Engineer: The target is a carrier domain-containing protein from Paenibacillus: MNEELVQKLKEVFSKNGVSISEDDRDMSIDDFFGMDSITYVQILNQIASDFGIKINDADLLSGDLTTFNNILQFINQKQMTNEVR

The starting minibinder is: SEEEEEKEKILEEILEIAKEVRREVAEKVIEKYLEELLESGESDEEVERKIKKVLFSMFRILLLSVVNKFKDDPESFDREKAREILEDFLDKIN

This is the structural model for those sequences.
């Protein structure tokens, strides 16, 4: 379950030109990767589409989307909420 | 669906506009904050990096907000209006 999610998320980053290694999963995406803001939003939008969740600007302000691992946790929590519907 | 295809086209339009204005946004934020950061005594390269980090952090929040706004209401999408929203960001940094 978690490994399947990890591979799917790595694929989203890879499709947008970002390779995430195991050593990089806790690194700040904008500090370490120098990620362009446009690419970052493209990745978040693809995540929203591929995982069936919503990502709002408030979610960015919370700091939950700053690392690969934080994004994994965010997706997992959001998917559990959507499945309760 | 046709609605999902329209939303993806709108996303692509917004991202293209963002690419067109990104350099202007970066240049104006550097100009605005450069004097304040130079008073800190750090090197020019360190100051520039910190300014860009702050700018890009703020710009991505605005960009996601614009994307979500027009994904939720595709009929309201107007390329020039989206550009104005992104460019108004430069005035609000002040």
């Amino acid at each position: 379950m978690n490994e399947e999610l990890v591979q799917k998320l790595k694929e989203v980053f890879s499709k947008n030109g970002v390779s995430i290694s195991e050593d990089d999963r806790d690194m700040s995406i904008d500090d370490f990767f120098g990620m362009d803001s446009i690419t970052y939003v493209q990745i978040l939008n693809q995540i929203a589409s591929d995982f069936g969740i919503k990502i709002n600007d408030a979610d960015l302000l919370s700091g939950d989307l700053t690392t690969f691992n934080n994004i994994l946790q965010f997706i997992n929590q959001k998917q559990m909420t959507n499945e309760v519907r | 669906s046709e609605e999902e295809e329209e939303k993806e086209k709108i996303l692509e339009e917004i991202l293209e506009i963002a690419k067109e204005v990104r350099r202007e946004v970066a240049e104006k934020v550097i100009e605005k904050y450069l004097e304040e950061l130079l008073e800190s005594g750090e090197s020019d390269e360190e100051v520039e990096r910190k300014i860009k980090k702050v700018l890009f952090s703020m710009f991505r929040i605005l960009l996601l907000s614009v994307v979500n706004k027009f994904k939720d209401d595709p009929e309201s999408f107007d390329r020039e209006k989206a550009r104005e929203i992104l460019e108004d960001f430069l005035d609000k940094i002040n």

Analyst: All structures and binding outcomes here are computer predictions, not measurements.

Engineer: The first step is A18I/K19W, in the binder's first helix. What happens?

Analyst: It comes out behind in the prediction. Both original residues lean on target I38, and the variant has no reliable placement. Two larger side chains may crowd that spot. The starting design remains the current lead.

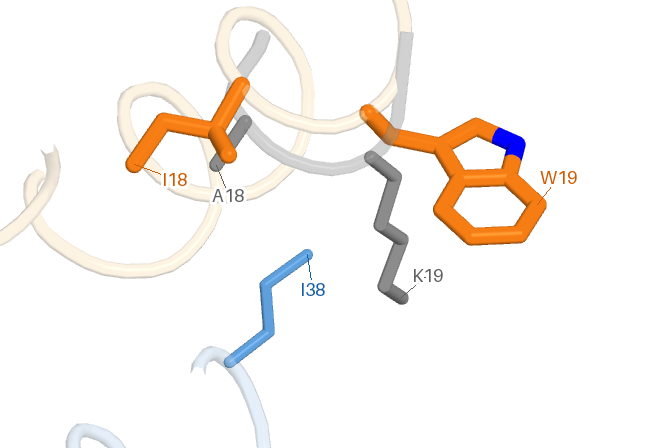
A18I/K19W laid onto the earlier pose by target I38, with old side chains gray, new ones orange and target residues blue. These views use one predicted model apiece and draw its polar contacts as dashes; a bond that most other predictions lack is treated as absent in the text.

Engineer: What about R22D/L64Y, one swap in each of the first two helices?

Analyst: The modelled interaction gets stronger, and this becomes the current lead. Binder residue 22 trades its salt bridge with target D36 for hydrogen bonds to S37. Y64 keeps leucine's contacts with target V41, I55 and L60, reaches L44, and hydrogen bonds to the I55 backbone, a bond binder N68 loses. Either swap could be responsible.

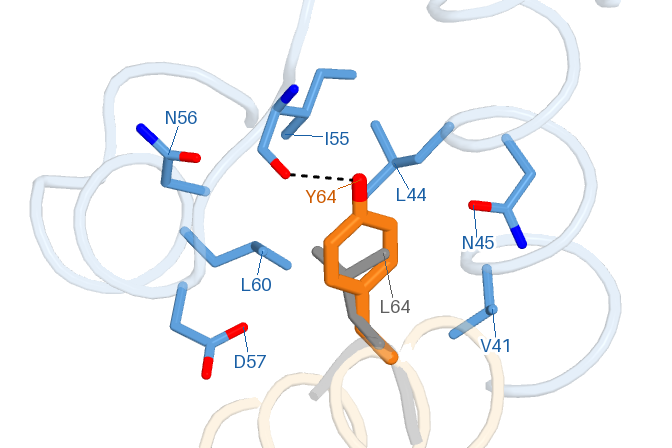
L64Y among target V41, L44, I55 and L60.

Engineer: And F59I/V67A, in the second helix?

Analyst: That is predicted to be severely damaging, with no dependable pose. Binder F59 rests against target S37, and V67 against V41. Shrinking both plausibly leaves gaps.

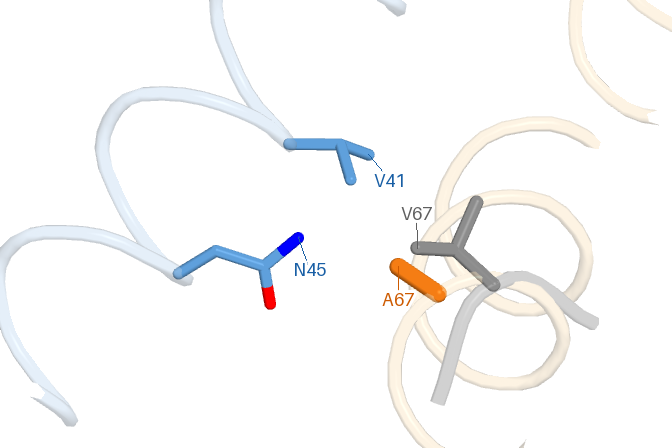
V67A near target V41 and N45.

Engineer: How does F56Y/R60M/D72E fare?

Analyst: It underperforms badly in silico, and its placement is uncertain. Binder R60 forms a salt bridge with target D30 and hydrogen bonds to S37 and the M35 backbone, which methionine cannot reproduce. F56 and D72 only graze the target, but their swaps may contribute too.

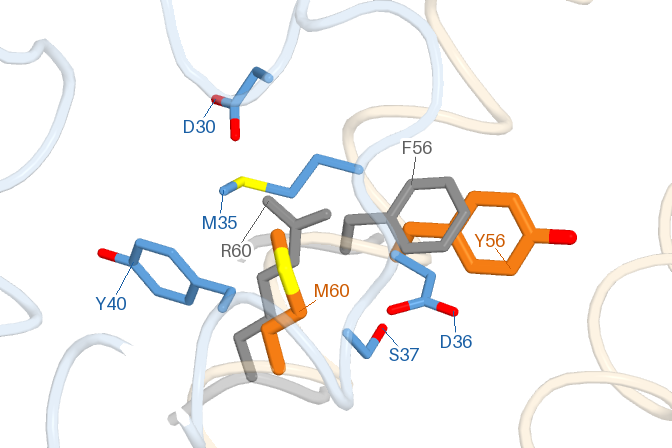
R60M and F56Y near target D30, M35, S37 and Y40.

Engineer: Suppose we take F56W/L63M.

Analyst: The predicted effect is strongly negative, with no trustworthy pose. Binder L63 nestles against target S37, I38 and V41. Flexible methionine may fit there less well, or tryptophan may be too large at 56.

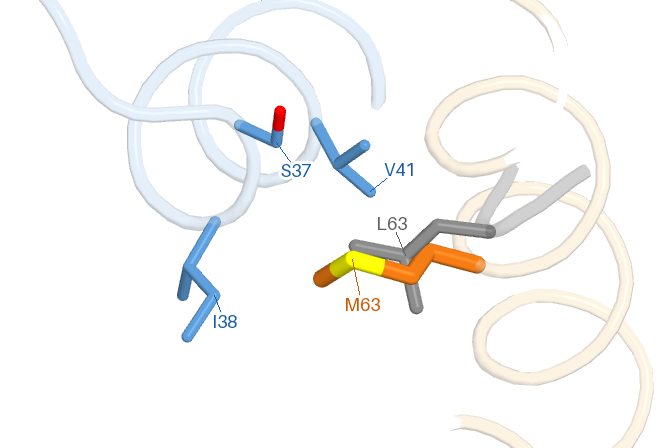
L63M beside target S37, I38 and V41.

Engineer: What does L63F/N68S do?

Analyst: It falls far behind in the prediction and finds no settled position. Binder N68 only brushes target N45, so I suspect the rigid ring replacing L63, though the swaps aren't separated.

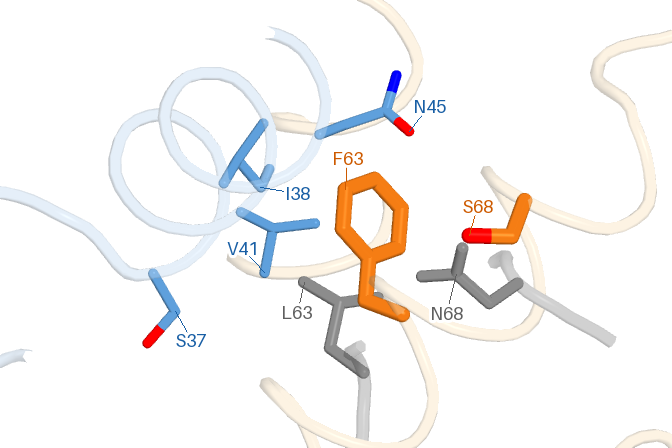
L63F/N68S near target I38, V41 and N45.

Engineer: And F56Y/L63E?

Analyst: The modelled interaction gets much weaker, without a credible pose. Glutamate would put a charge against nonpolar target I38 and V41, which is usually costly. However, F56Y also appears in an earlier large setback.

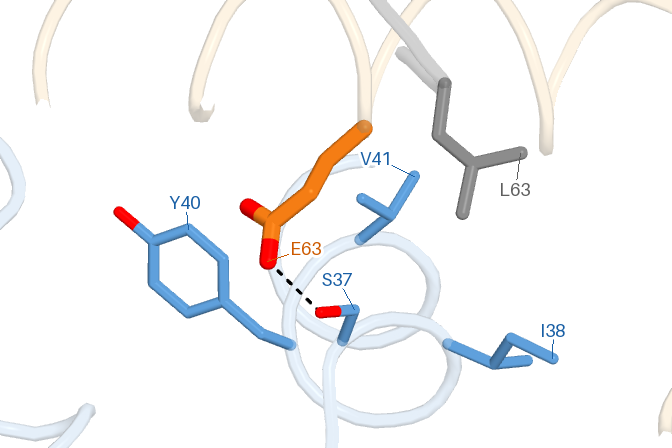
L63E by target S37, I38, Y40 and V41.

Engineer: What about R49Y/K71R, toward opposite ends of the second helix?

Analyst: The pair underperforms in silico, and no pose is convincing. Binder R49 and K71 make only glancing contact with target D31 and N45, respectively, so the contacts explain little.

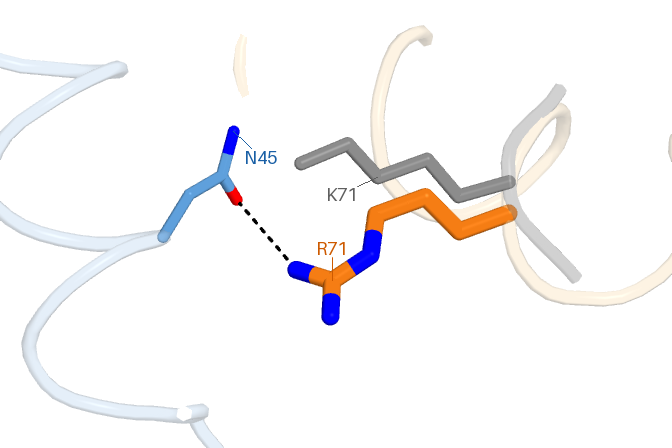
K71R next to target N45.

Engineer: Next is D22L/S57D.

Analyst: It is predicted to be very damaging, leaving the placement unresolved. Leucine cannot make binder D22's hydrogen bonds to target S37, and the binder's new aspartate would sit near target D30, where like charges may repel.

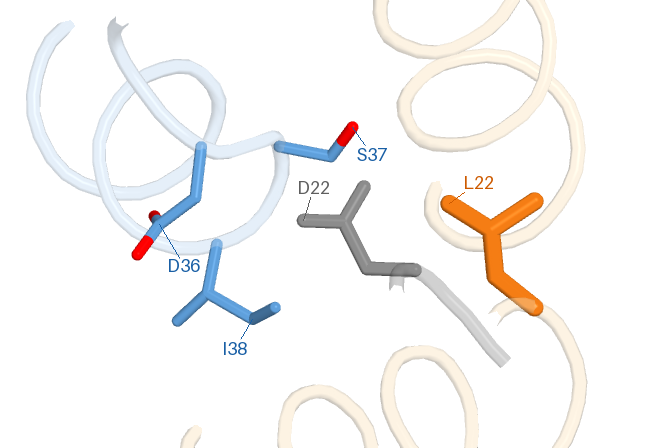
D22L laid onto the earlier pose near target D36, S37 and I38.

Engineer: How about R60S/I61P/Y64L, all in the second helix?

Analyst: This comes out ahead in the prediction and becomes the current lead. Binder S60 gives up the salt bridge to target D30 but still hydrogen bonds to S37 and touches Y40. P61 keeps isoleucine's contacts with target L60 and L61, while the restored L64 meets V41, I55, N56 and L60.

Elsewhere, binder K53 pairs with target D31, and F56 settles against D30 and D36. Perhaps the small serine lets that ring move in, though no swap is isolated.

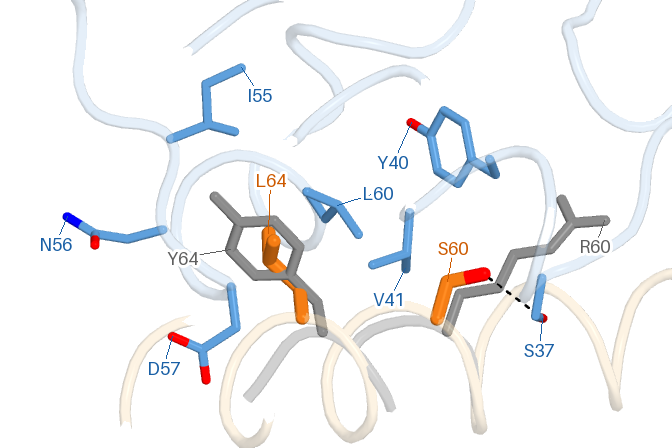
Y64L and R60S with target S37, Y40, V41, I55 and L60.

Engineer: What comes of K19R/K52H?

Analyst: It is predicted to be tolerated, with no real change, so the current lead stays. Binder R19 touches target I38 as lysine does. H52 adds hydrogen bonds to the backbone of target D30 and M35, without evident benefit.

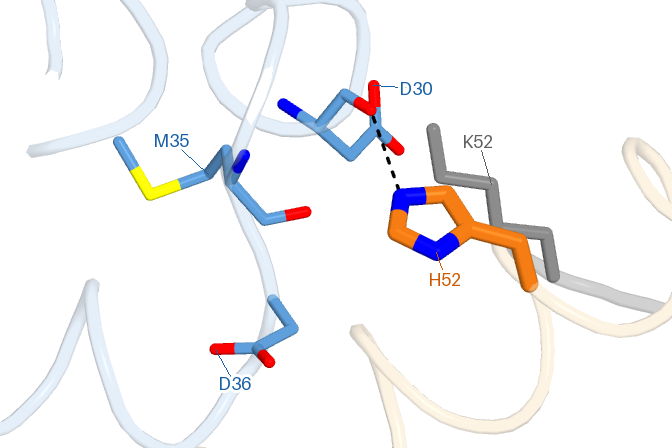
K52H near target D30, M35 and D36.

Engineer: And F59I/L64I?

Analyst: The predicted effect is sharply negative. Binder I59 still meets target S37, while I64 gains L44 but loses I55. Binder D22 and K71 also lose contact with target I38 and N45. Isoleucine branches near the backbone, which may disturb the fit at either position.

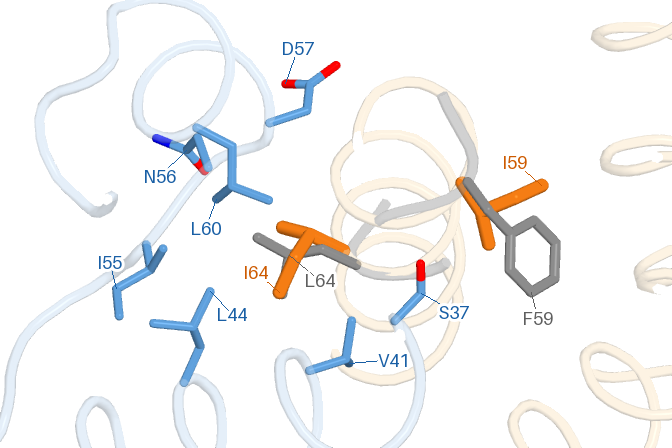
L64I and F59I near target S37, V41, L44 and I55.

Engineer: What about K19R/V25A/K52H?

Analyst: It outperforms in silico, so all three swaps enter the current lead. Binder R19 stays on target I38, and H52 bonds to the D30 and M35 backbone while also touching D36. Since the other two swaps are neutral as a pair, V25A appears to make the difference. Neither valine nor alanine there steadily contacts the target, so the effect is presumably indirect.

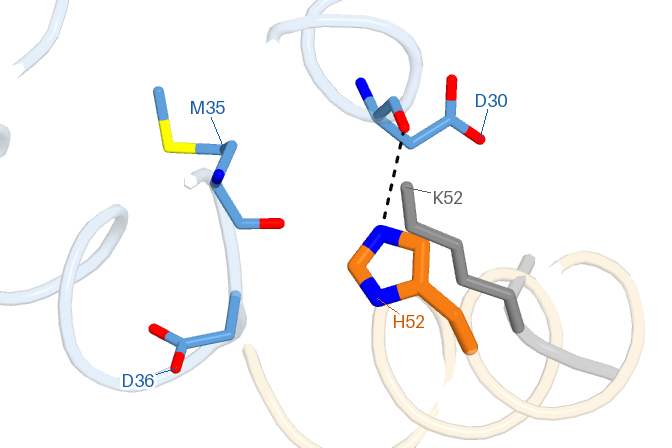
K52H alongside target D30, M35 and D36.

Engineer: How does A18G/H52F/L55I compare?

Analyst: It comes out level in the prediction and isn't kept. Binder G18 has little contact with target I38, and residue 55 still only skims S37. F52 lies against target M35 and D36 without histidine's hydrogen bonds, suggesting those are dispensable.

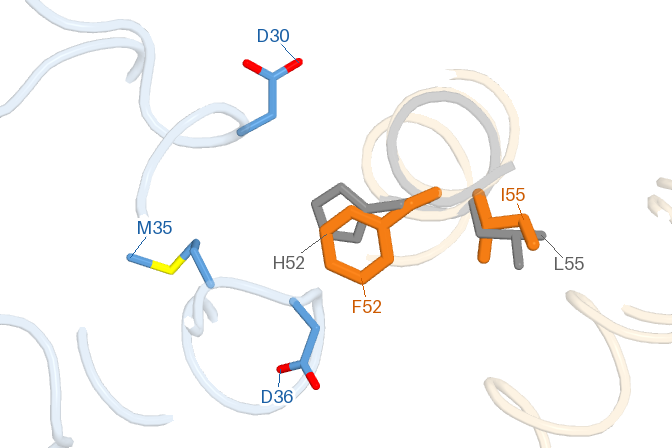
H52F and L55I near target D30, M35 and D36.

Engineer: And A18G/S57A?

Analyst: The modelled interaction gets far weaker, with no reliable pose. Binder A18 touches target I38, but glycine there is tolerated in the previous step. Suspicion falls on S57A or the combination, although S57 has no steady target contact to explain it.

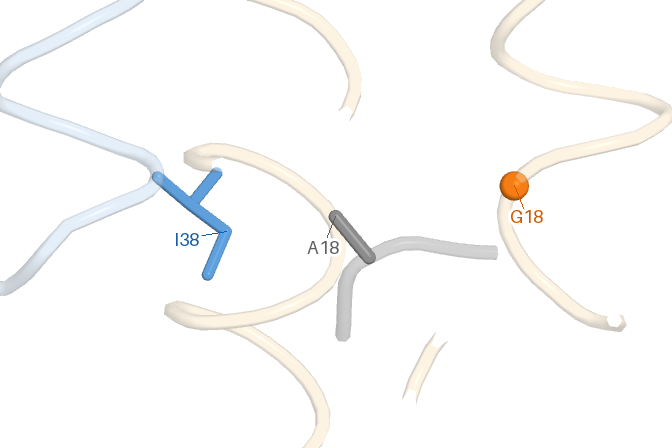
A18G laid onto the earlier pose beside target I38.

Engineer: What happens with L11F/D22S/F56A?

Analyst: It lands far behind in the prediction. Binder F56 spans target I29, D30, M35, D36, S37 and Y40, whereas alanine hardly reaches S37. Losing the ring is the likeliest cause, and binder K53's salt bridge and H52's bond to target D30 also disappear. S22 loosens contact with target I38, while F11 gains contact with Q42 and N45.

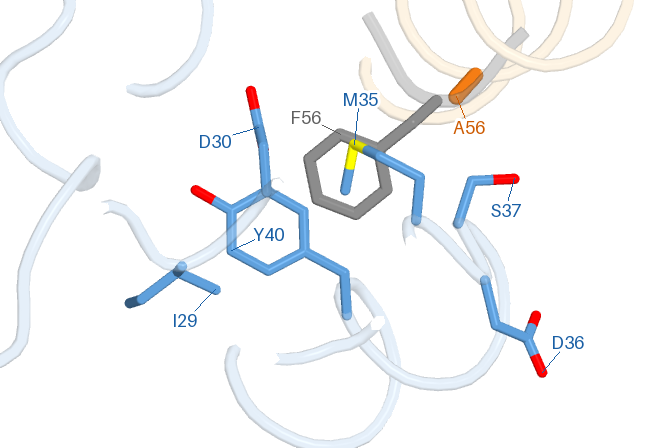
F56A among target I29, D30, M35, D36, S37 and Y40.

Engineer: And E2P/A18G, both in the first helix?

Analyst: The pair is predicted to be advantageous and becomes the current lead. Binder residue 2 has no steady target contact before or after, and G18 reduces contact with target I38, so the contacts don't explain the gain. Proline can suit a helix's first turn, but that is only a possible reason.

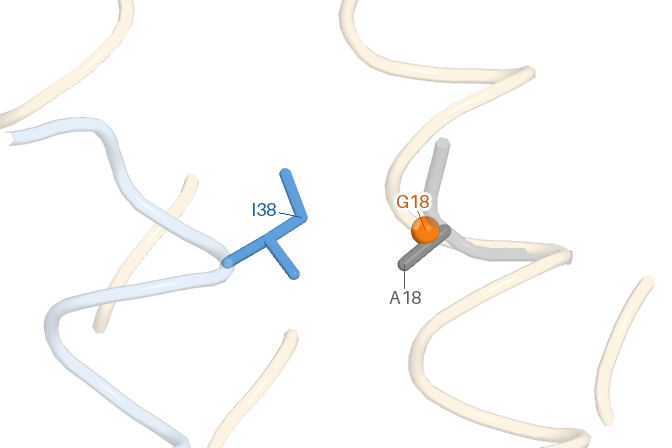
A18G beside target I38.

Engineer: Which design is best overall?

Analyst: That one, far ahead of the start in the prediction and with a confidently modelled interface. It carries E2P/A18G/K19R/R22D/V25A/K52H/R60S/I61P: SPEEEEKEKILEEILEIGREVDREAAEKVIEKYLEELLESGESDEEVERKIHKVLFSMFSPLLLSVVNKFKDDPESFDREKAREILEDFLDKIN

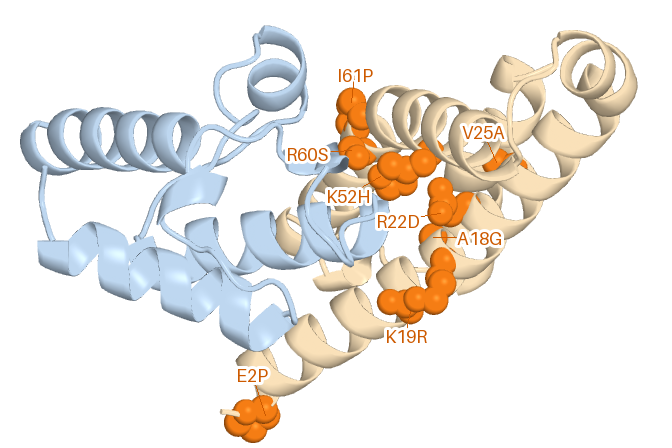
The final complex, with the target pale blue, the binder pale orange and side chains that differ from the start as orange spheres.

Engineer: So what does this target want from a binder?

Analyst: The predictions favor nonpolar cover for target I38, V41, I55, L60 and L61, supplied by binder L15, P61, L63, L64 and V67. They also favor phenylalanine at binder 56, across the target's D30 to Y40 region, and at 59, against S37.

Polar contacts complete the modelled interface. Binder S60 hydrogen bonds to target S37, K53 pairs with D30 and D31, N68 bonds to the I55 backbone, and K71 to N45. Binder 52 accepts several side chains, and D22 belongs to the best design despite lying near like-charged target D36.

The predictions argue against replacing binder F56, S57, F59 or L63, or adding bulk at 18 and 19 together. Those warnings all come from combined swaps, so the blame on any single position remains an inference.